Reading a nanobody interface on ribonuclease Sa3, one question at a time

A phenylalanine stands out on the face of this target, held in a loop between two prolines, with a pair of glycines just before it. It offers a binder a flat, greasy ring, while the glycines leave backbone exposed nearby. The target is guanyl-specific ribonuclease Sa3, a bacterial enzyme that cuts RNA, and the binder is a nanobody, a single antibody domain that makes contact mainly through three loops, CDR1, CDR2 and CDR3.

No experiment has checked anything below: structures and outcomes alike are computed predictions, and whether any design really binds is unknown. "The template" means the best design so far; a variant replaces it only if predicted to be better. Every substitution is in the binder, and residues are counted sequentially along each chain shown, not by an antibody scheme.

Target sequence: MGTVRESRLPVEARRTLVLIDKGGPFPYAKDGVVFGNFEGHLPKHRRGYYHEYTVSTPGSHDRGARRMVTGQGGEIYYTDDHYNSFRAVLR
Starting binder, the first template: QVQLVESGGGLVQAGGSLRLSCAASGRTFSINAMGWFRQAPGKERDIVAAISREGDTTYYADSVKGRFTISRDNAKNTVYLQMNSLKPEDTAVYYCNAYVKWPGTGQIERSWGQGTQVTVSS

Problem 1. Three substitutions fall in CDR3: p.Tyr99Ile, p.Lys101Asn and p.Arg110Leu. Tyr99 lies against the target's Pro25 and Phe26. Lys101 hydrogen-bonds to the backbone of target Asp21, and Arg110 to that of Ala29 and Asp31, while also touching Lys30. Would you please tell me where this variant stands relative to the template in predicted binding?

Solution 1. Far behind it, by prediction. The model cannot place the variant reliably, so no new contacts can be read. One likely cost is the aromatic ring that isoleucine gives up beside Phe26. The template stays.

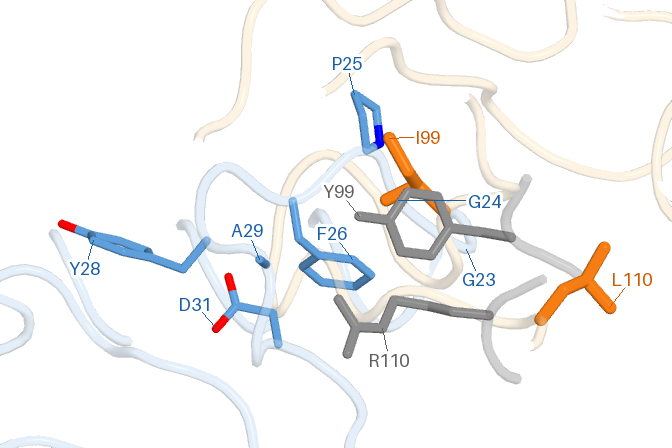
Close-up of p.Arg110Leu and p.Tyr99Ile, laid onto the earlier design's pose, near target Pro25, Phe26, Ala29 and Asp31, with old side chains gray, new ones orange and target residues blue. These views use one predicted model apiece and draw its polar contacts as dashes; the text follows the consensus of the predictions, so the two can differ.

Problem 2. Here p.Ala33Gln in CDR1 joins p.Tyr99Trp and p.Lys101Tyr in CDR3. Ala33 nestles against target Gly24 and Pro25; Tyr99 and Lys101 have the roles just described. I wonder whether you might tell me if these changes make a weaker binder, by prediction.

Solution 2. Yes, weaker, though not drastically so. Again the pose is too uncertain to show what replaces the old contacts. Glutamine is bulkier and more polar than alanine, which may suit the tight spot by Gly24 poorly. The template stays.

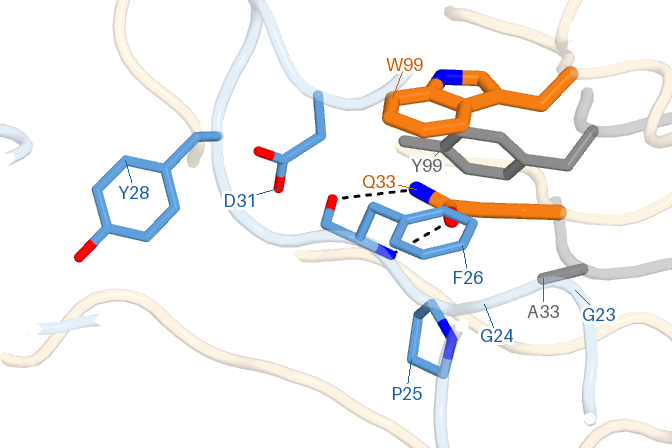
Close-up of p.Ala33Gln and p.Tyr99Trp near target Gly24, Pro25 and Phe26.

Problem 3. This variant combines p.Ala33Leu in CDR1 with p.Thr105Ser and p.Arg110Asp in CDR3. Ala33 sits by target Gly24 and Pro25, Thr105 only grazes Gln72, and Arg110 holds the backbone of Ala29 and Asp31. Would this be a step backward in predicted binding?

Solution 3. Yes, a large one, according to the model, which finds no dependable placement. A plausible contributor is charge: Asp110 would bring a negative group towards the target's own negative Asp31. The template stays.

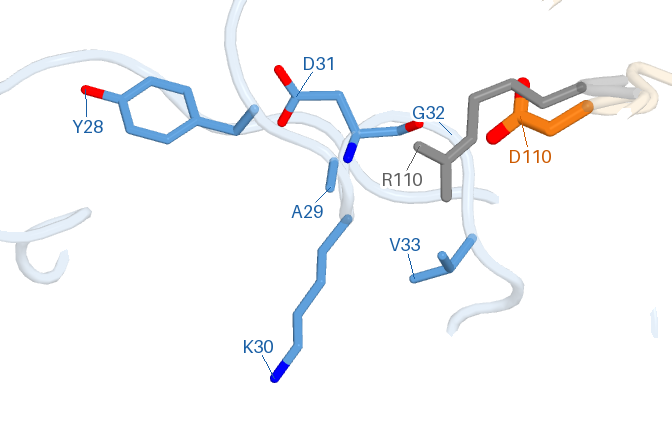
Close-up of p.Arg110Asp, laid onto the earlier design's pose, near target Ala29, Lys30 and Asp31.

Problem 4. Now p.Thr57Ile in CDR2 comes with p.Tyr99Trp and p.Gln107Ile in CDR3. Thr57 has no steady partner on the target, Tyr99 covers Pro25 and Phe26, and Gln107 rests on His51 and Gln72. Is predicted binding worse or better?

Solution 4. Better. Ile57 now reaches target Leu19, Lys22 and Pro25, Trp99 stays on Phe26, and Ile107 keeps both of its neighbours. Elsewhere, the binder's Asp56 forms a salt bridge with Lys22 and Tyr59 meets Pro27, while Arg110 loses its contacts with Lys30 and Asp31 apart from hydrogen bonding. The new greasy contact at 57 probably helps, but nothing separates the three substitutions. All three enter the template.

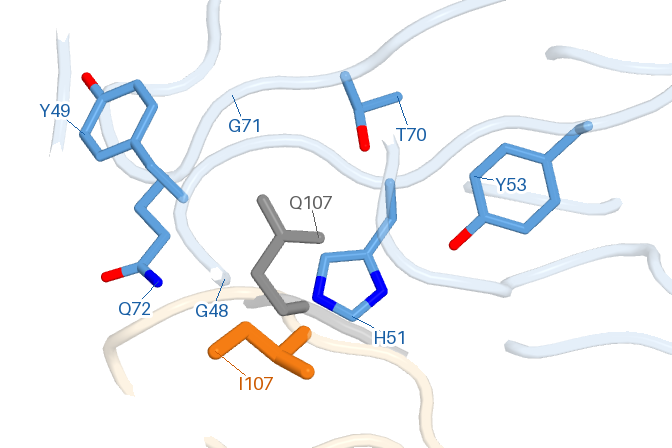
Close-up of p.Gln107Ile near target His51 and Gln72.

Problem 5. The substitutions are p.Ala33Leu in CDR1 and p.Ile57Phe and p.Tyr59Gly in CDR2. Ala33 lies by target Gly24 and Pro25 and shares a backbone hydrogen bond with Gly23; Ile57 touches Leu19, Lys22 and Pro25; Tyr59 covers Pro27. Where does this variant stand relative to the template in predicted binding?

Solution 5. Far behind. No trustworthy pose emerges, so the new contacts are unknown. Glycine has no side chain with which to cover Pro27, which may be part of the loss. The template stays.

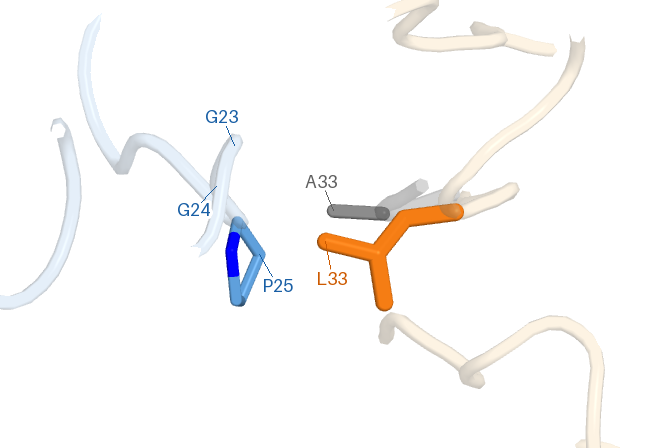
Close-up of p.Ala33Leu near target Gly23, Gly24 and Pro25.

Problem 6. Consider p.Asn32Val in CDR1 with p.Ile108Val and p.Arg110Lys in CDR3. Asn32 hydrogen-bonds to the backbone of target Lys22 and touches Gly23. Ile108 fills a pocket formed by Ile20, Gly23, Phe26 and Tyr53, and Arg110 holds the backbone of Ala29 and Asp31. Do these changes make a weaker binder, by prediction?

Solution 6. Yes, much weaker. Lys110 still hydrogen-bonds to the target backbone, but Val32 and Val108 each keep only Gly23. Lys101 also loses its bond to the backbone of Ile20. Valine cannot hydrogen-bond through its side chain as Asn32 does, a likely cost. The template stays.

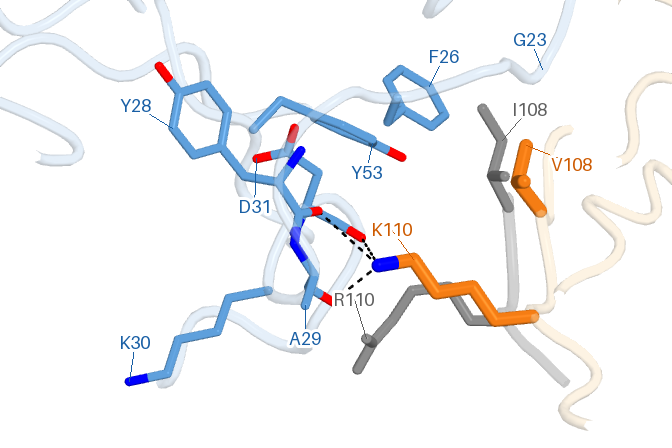
Close-up of p.Arg110Lys and p.Ile108Val near target Gly23, Phe26, Ala29, Asp31 and Tyr53.

Problem 7. Two CDR2 substitutions, p.Ala50Asp and p.Tyr59Asp, put acids where Ala50 meets target Pro25 and Tyr59 meets Pro27. Would this be a step backward in predicted binding?

Solution 7. Yes, a big one. Asp50 does gain a salt bridge with target Lys22, but Asp59 finds no steady partner and the whole binder settles in a different pose. Charged groups are probably a poor match for the greasy prolines. The template stays.

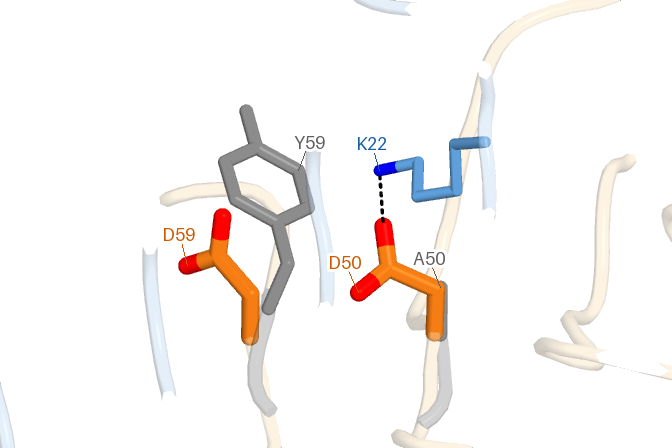
Close-up of p.Ala50Asp and p.Tyr59Asp near target Lys22, with the old binder laid onto the new pose.

Problem 8. This variant carries p.Asn32Ile in CDR1 and p.Thr105Pro and p.Ile108Leu in CDR3. Asn32 bonds to the backbone of target Lys22, Thr105 just brushes Gln72, and Ile108 fills the pocket around Phe26 and Tyr53. Is predicted binding worse or better?

Solution 8. Worse, by a wide margin. The model offers no firm pose, so the contacts cannot say which substitution is at fault. Leucine is about as greasy as isoleucine, so any problem at 108 is more likely one of shape. The template stays.

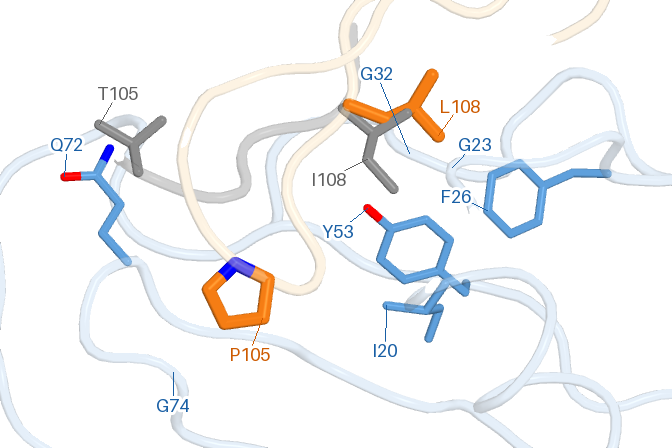
Close-up of p.Ile108Leu and p.Thr105Pro near target Ile20, Phe26, Tyr53 and Gln72.

Problem 9. Three CDR3 substitutions come together: p.Lys101Met, p.Ile108Val and p.Arg110Tyr. Lys101 now hydrogen-bonds to the backbone of target Ile20 and Asp21 and touches Gly23; Ile108 and Arg110 keep their roles. Where does this variant stand relative to the template in predicted binding?

Solution 9. Well behind. Its placement is too unsure to interpret. Methionine lacks lysine's charge and its ability to hydrogen-bond to that backbone, which probably matters. The template stays.

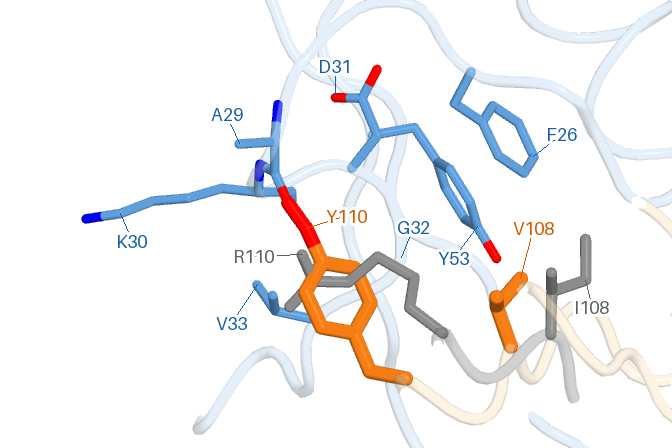
Close-up of p.Arg110Tyr and p.Ile108Val near target Phe26, Ala29, Asp31 and Tyr53.

Problem 10. The substitutions are p.Asn32Gln in CDR1, p.Asp56His in CDR2 and p.Arg110Tyr in CDR3. Asn32 and Arg110 both bond to target backbone, at Lys22 and at Ala29 and Asp31, while Asp56 pairs with the charge of Lys22. Do these changes make a weaker binder, by prediction?

Solution 10. Yes, far weaker, and again without a pose worth reading. Histidine gives up the negative charge that faces Lys22, a likely part of the cost. The template stays.

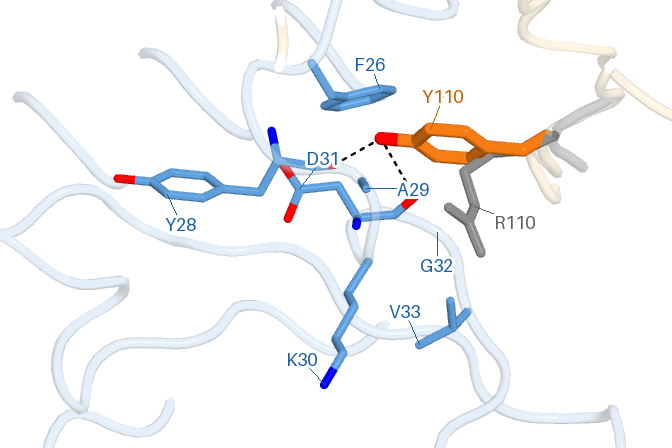
Close-up of p.Arg110Tyr near target Tyr28, Ala29, Lys30 and Asp31.

Problem 11. Here p.Phe29Ser in CDR1 and p.Trp102Ser in CDR3 each swap a large aromatic for a small polar residue. Neither Phe29 nor Trp102 has a steady contact with the target. Would this be a step backward in predicted binding?

Solution 11. No, a step forward. Neither serine touches the target steadily. Thr105 now rests on target Gln72, while Ala33 loses its backbone hydrogen bond with Gly23. These small shifts do not explain the gain. Both serines enter the template.

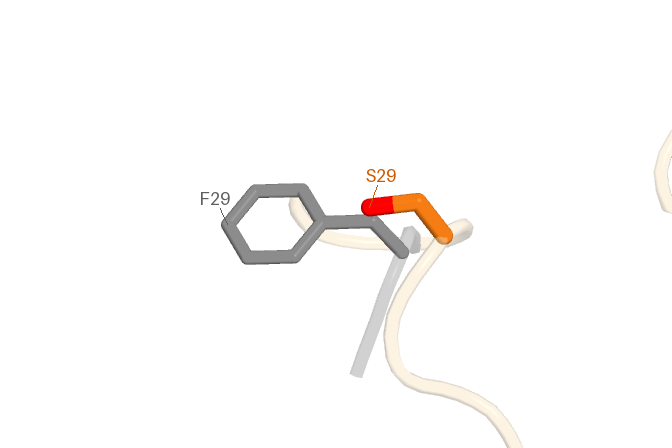
Close-up of p.Phe29Ser, with no target residue near enough to be drawn.

Problem 12. Now p.Ser52Val and p.Asp56Gln in CDR2 meet p.Arg110His in CDR3. Ser52 skims target Pro25, Asp56 pairs with Lys22, and Arg110 bonds to the backbone of Tyr28, Ala29 and Asp31. Is predicted binding worse or better?

Solution 12. Much worse. His110 keeps its bonds to the backbone of Ala29 and Asp31, and the binder's Trp112 gains Ala29. However, Ala33 loses Gly24, and Ile57 loses Leu19 and Lys22. Neutral Gln56 cannot sustain the salt bridge, which may contribute. The template stays.

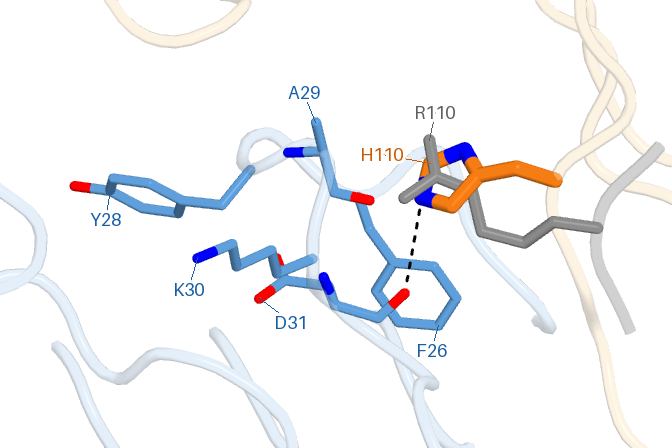
Close-up of p.Arg110His near target Tyr28, Ala29 and Asp31.

Problem 13. This variant has p.Ser52Asn in CDR2 and p.Val100Gln and p.Arg110Ser in CDR3. Ser52 skims target Pro25, Val100 has no steady partner, and Arg110 bonds to the backbone of Tyr28, Ala29 and Asp31. Where does it stand relative to the template in predicted binding?

Solution 13. Ahead. Asn52 lightly meets Gly24 and Pro25, Gln100 still has no steady partner, and Ser110 loses every steady contact, while Trp112 gains Ala29. The contacts do not account for an improvement that gives up arginine's hydrogen bonds. All three substitutions enter the template.

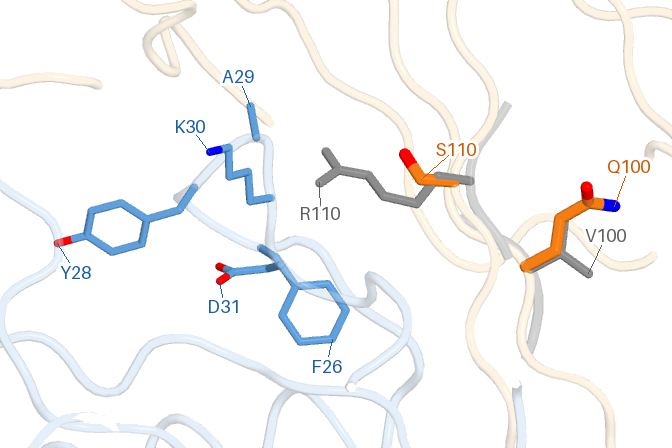
Close-up of p.Arg110Ser and p.Val100Gln near target Tyr28, Ala29 and Asp31.

Problem 14. Take p.Asn32Leu and p.Ala33Ser in CDR1 with p.Ile107Phe in CDR3. Asn32 bonds to the backbone of target Lys22, Ala33 sits by Gly24 and Pro25, and Ile107 rests on His51 and Gln72. Do these changes make a weaker binder, by prediction?

Solution 14. Yes, much weaker, despite some gains. Ser33 hydrogen-bonds to the backbone of Gly23 and Gly24, and Phe107 spreads onto Tyr49 and Gly71. Yet Leu32 keeps only Gly23, and Lys101 loses all its contacts. Leucine's inability to replace asparagine's hydrogen bond is a likely factor. The template stays.

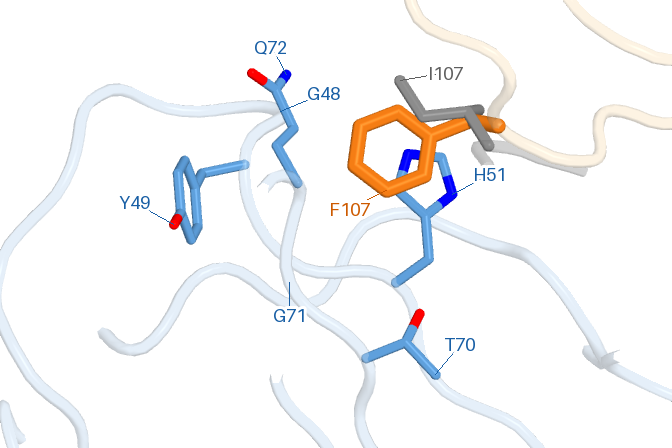
Close-up of p.Ile107Phe near target Tyr49, His51, Gly71 and Gln72.

Problem 15. The substitutions are p.Asn52Ile in CDR2 and p.Ile107Leu and p.Ile108Val in CDR3. Asn52 lightly meets target Gly24 and Pro25, Ile107 rests on His51 and Gln72, and Ile108 fills its pocket. Would this be a step backward in predicted binding?

Solution 15. Yes, a long one. Ile52 sits more fully on Pro25 and Leu107 keeps its neighbours. Val108 holds Gly23 and Phe26, with a hydrogen bond from its own backbone to Tyr53, but loses Ile20. Asn32, Ala33 and Ile57 each lose a contact too. Valine is smaller and probably fills the pocket less well. The template stays.

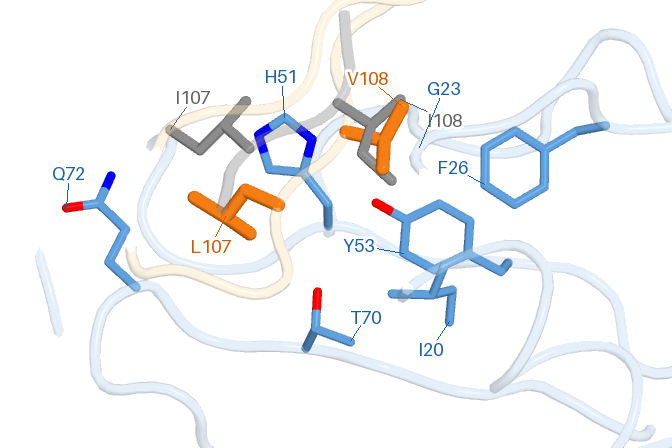
Close-up of p.Ile108Val and p.Ile107Leu near target Ile20, Phe26, His51, Tyr53 and Gln72.

Problem 16. One substitution falls in each loop: p.Asn32Phe, p.Ala50Pro and p.Lys101Asn. Asn32 and Lys101 bond to target backbone, at Lys22 and at Ile20 and Asp21, and Ala50 touches Pro25. Is predicted binding worse or better?

Solution 16. Worse, and severely. No reliable pose shows the new contacts. Asparagine is shorter than lysine and uncharged, so it may not reach the same backbone. The template stays.

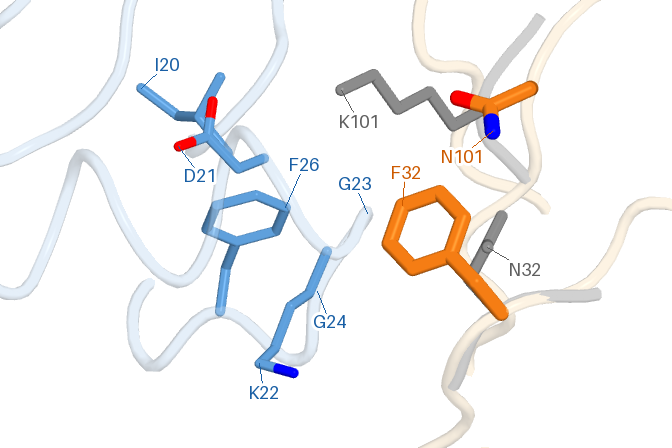
Close-up of p.Lys101Asn and p.Asn32Phe, laid onto the earlier design's pose, near target Ile20, Asp21, Lys22 and Gly23.

Problem 17. Three CDR3 substitutions, p.Trp99Ser, p.Lys101His and p.Ile108Thr, fall at the heart of the interface. Trp99 covers target Pro25 and Phe26, Lys101 bonds to the backbone of Ile20 and Asp21, and Ile108 fills the pocket beside them. Where does this variant stand relative to the template in predicted binding?

Solution 17. Behind, by a clear but not extreme step. The binder shifts to a different pose: Ser99 hydrogen-bonds to Lys22 and to the backbone of Asp21, His101 has no steady partner, and Thr108 merely skims Asp21. Small polar groups probably cannot replace the greasy grip on Phe26. The template stays.

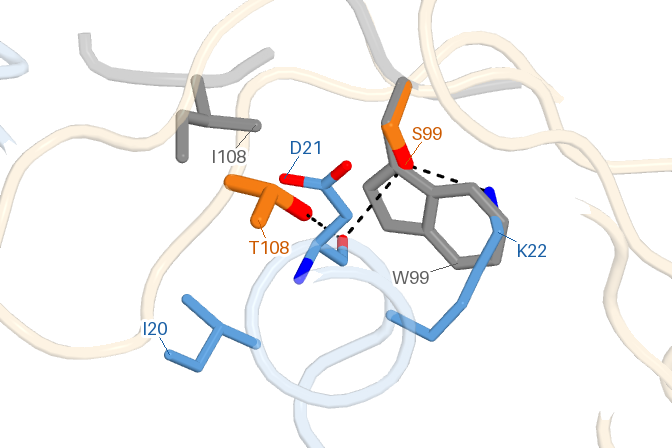
Close-up of p.Ile108Thr and p.Trp99Ser near target Ile20, Asp21 and Lys22, with the old binder laid onto the new pose.

Problem 18. Here p.Asn32Glu and p.Ala33Leu in CDR1 join p.Asn52Ile in CDR2. Asn32 bonds to the backbone of target Lys22, while Ala33 and Asn52 both lie near Gly24 and Pro25. Do these changes make a weaker binder, by prediction?

Solution 18. Yes, far weaker, with no pose firm enough to interpret. Leucine's extra bulk at 33 is one plausible cause. The template stays.

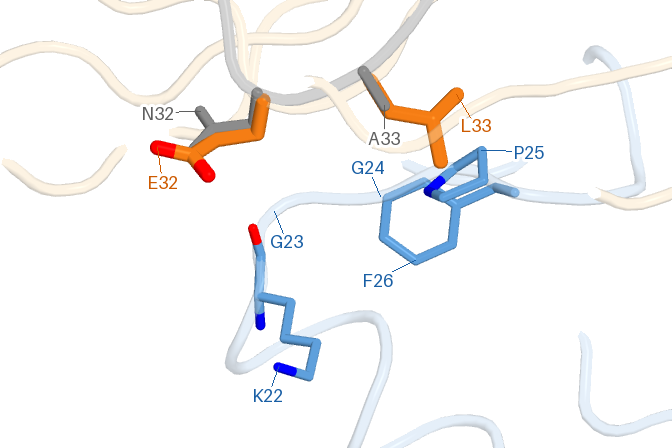
Close-up of p.Ala33Leu and p.Asn32Glu, laid onto the earlier design's pose, near target Lys22, Gly23, Gly24 and Pro25.

Problem 19. Finally in this pocket, p.Asn52Leu in CDR2 pairs with p.Ile108Met in CDR3. Asn52 lightly meets target Gly24 and Pro25; Ile108 touches Ile20, Gly23, Phe26 and Tyr53. Would this be a step backward in predicted binding?

Solution 19. Yes, a large one. Leu52 rests on Pro25, but Met108 keeps only Gly23, and Asn32, Ala33 and Ile57 each lose a contact. Methionine's longer, more flexible chain probably fits the pocket less snugly. The template stays.

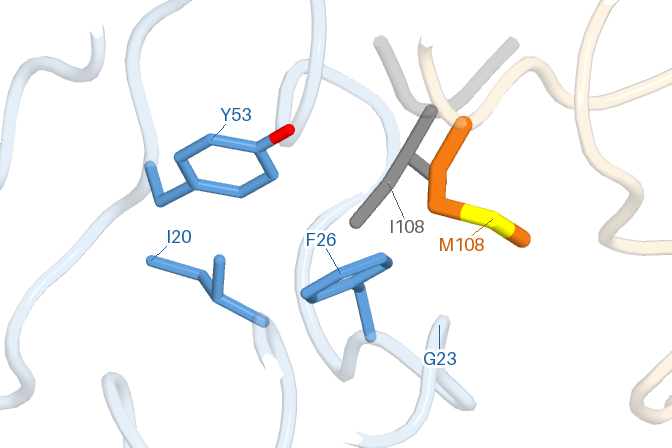
Close-up of p.Ile108Met near target Ile20, Gly23, Phe26 and Tyr53.

The overall best is therefore the variant from Problem 13, which carries eight substitutions: p.Phe29Ser, p.Ser52Asn, p.Thr57Ile, p.Trp102Ser, p.Tyr99Trp, p.Val100Gln, p.Gln107Ile and p.Arg110Ser. It is predicted to bind far better than the starting design.

Final binder: QVQLVESGGGLVQAGGSLRLSCAASGRTSSINAMGWFRQAPGKERDIVAAINREGDITYYADSVKGRFTISRDNAKNTVYLQMNSLKPEDTAVYYCNAWQKSPGTGIIESSWGQGTQVTVSS

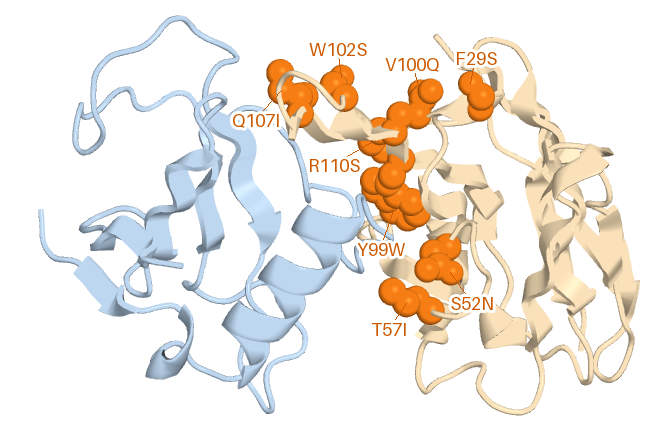
The whole final complex, target pale blue and binder pale orange, with side chains that differ from the start shown as orange spheres.

What does this target want from a binder? The predictions favor a greasy centre around target Phe26. Position 99 wants an aromatic ring, and tryptophan appears in the best design. Position 108 wants isoleucine: valine, leucine, threonine and methionine all appear only in losing variants, though always with companions.

Around that centre, the predictions favor side chains that hydrogen-bond to exposed target backbone: Asn32 at Lys22, and Lys101 at Ile20 and Asp21. No replacement tried at either position appears in a winning variant. Ala33 and Ala50 are best kept small and uncharged beside Gly24 and Pro25, although even serine at 33 loses in company.

At the edges, isoleucine suits 57 and 107, and Tyr59 is better kept than cut to glycine or made acidic. Asp56 seems worth keeping opposite Lys22, but its salt bridge is not among the final model's steady contacts. Asn52 is favored over the greasy residues tried there. Position 110 can give up its contacts, since serine sits in the best design, whereas leucine, aspartate, lysine, tyrosine and histidine appear only in losing variants.

The things to avoid are acids against the prolines, bulk at 33, and trading away the grip on Phe26 for contacts elsewhere. Because substitutions always came in groups, these remain leanings rather than rules for any single position.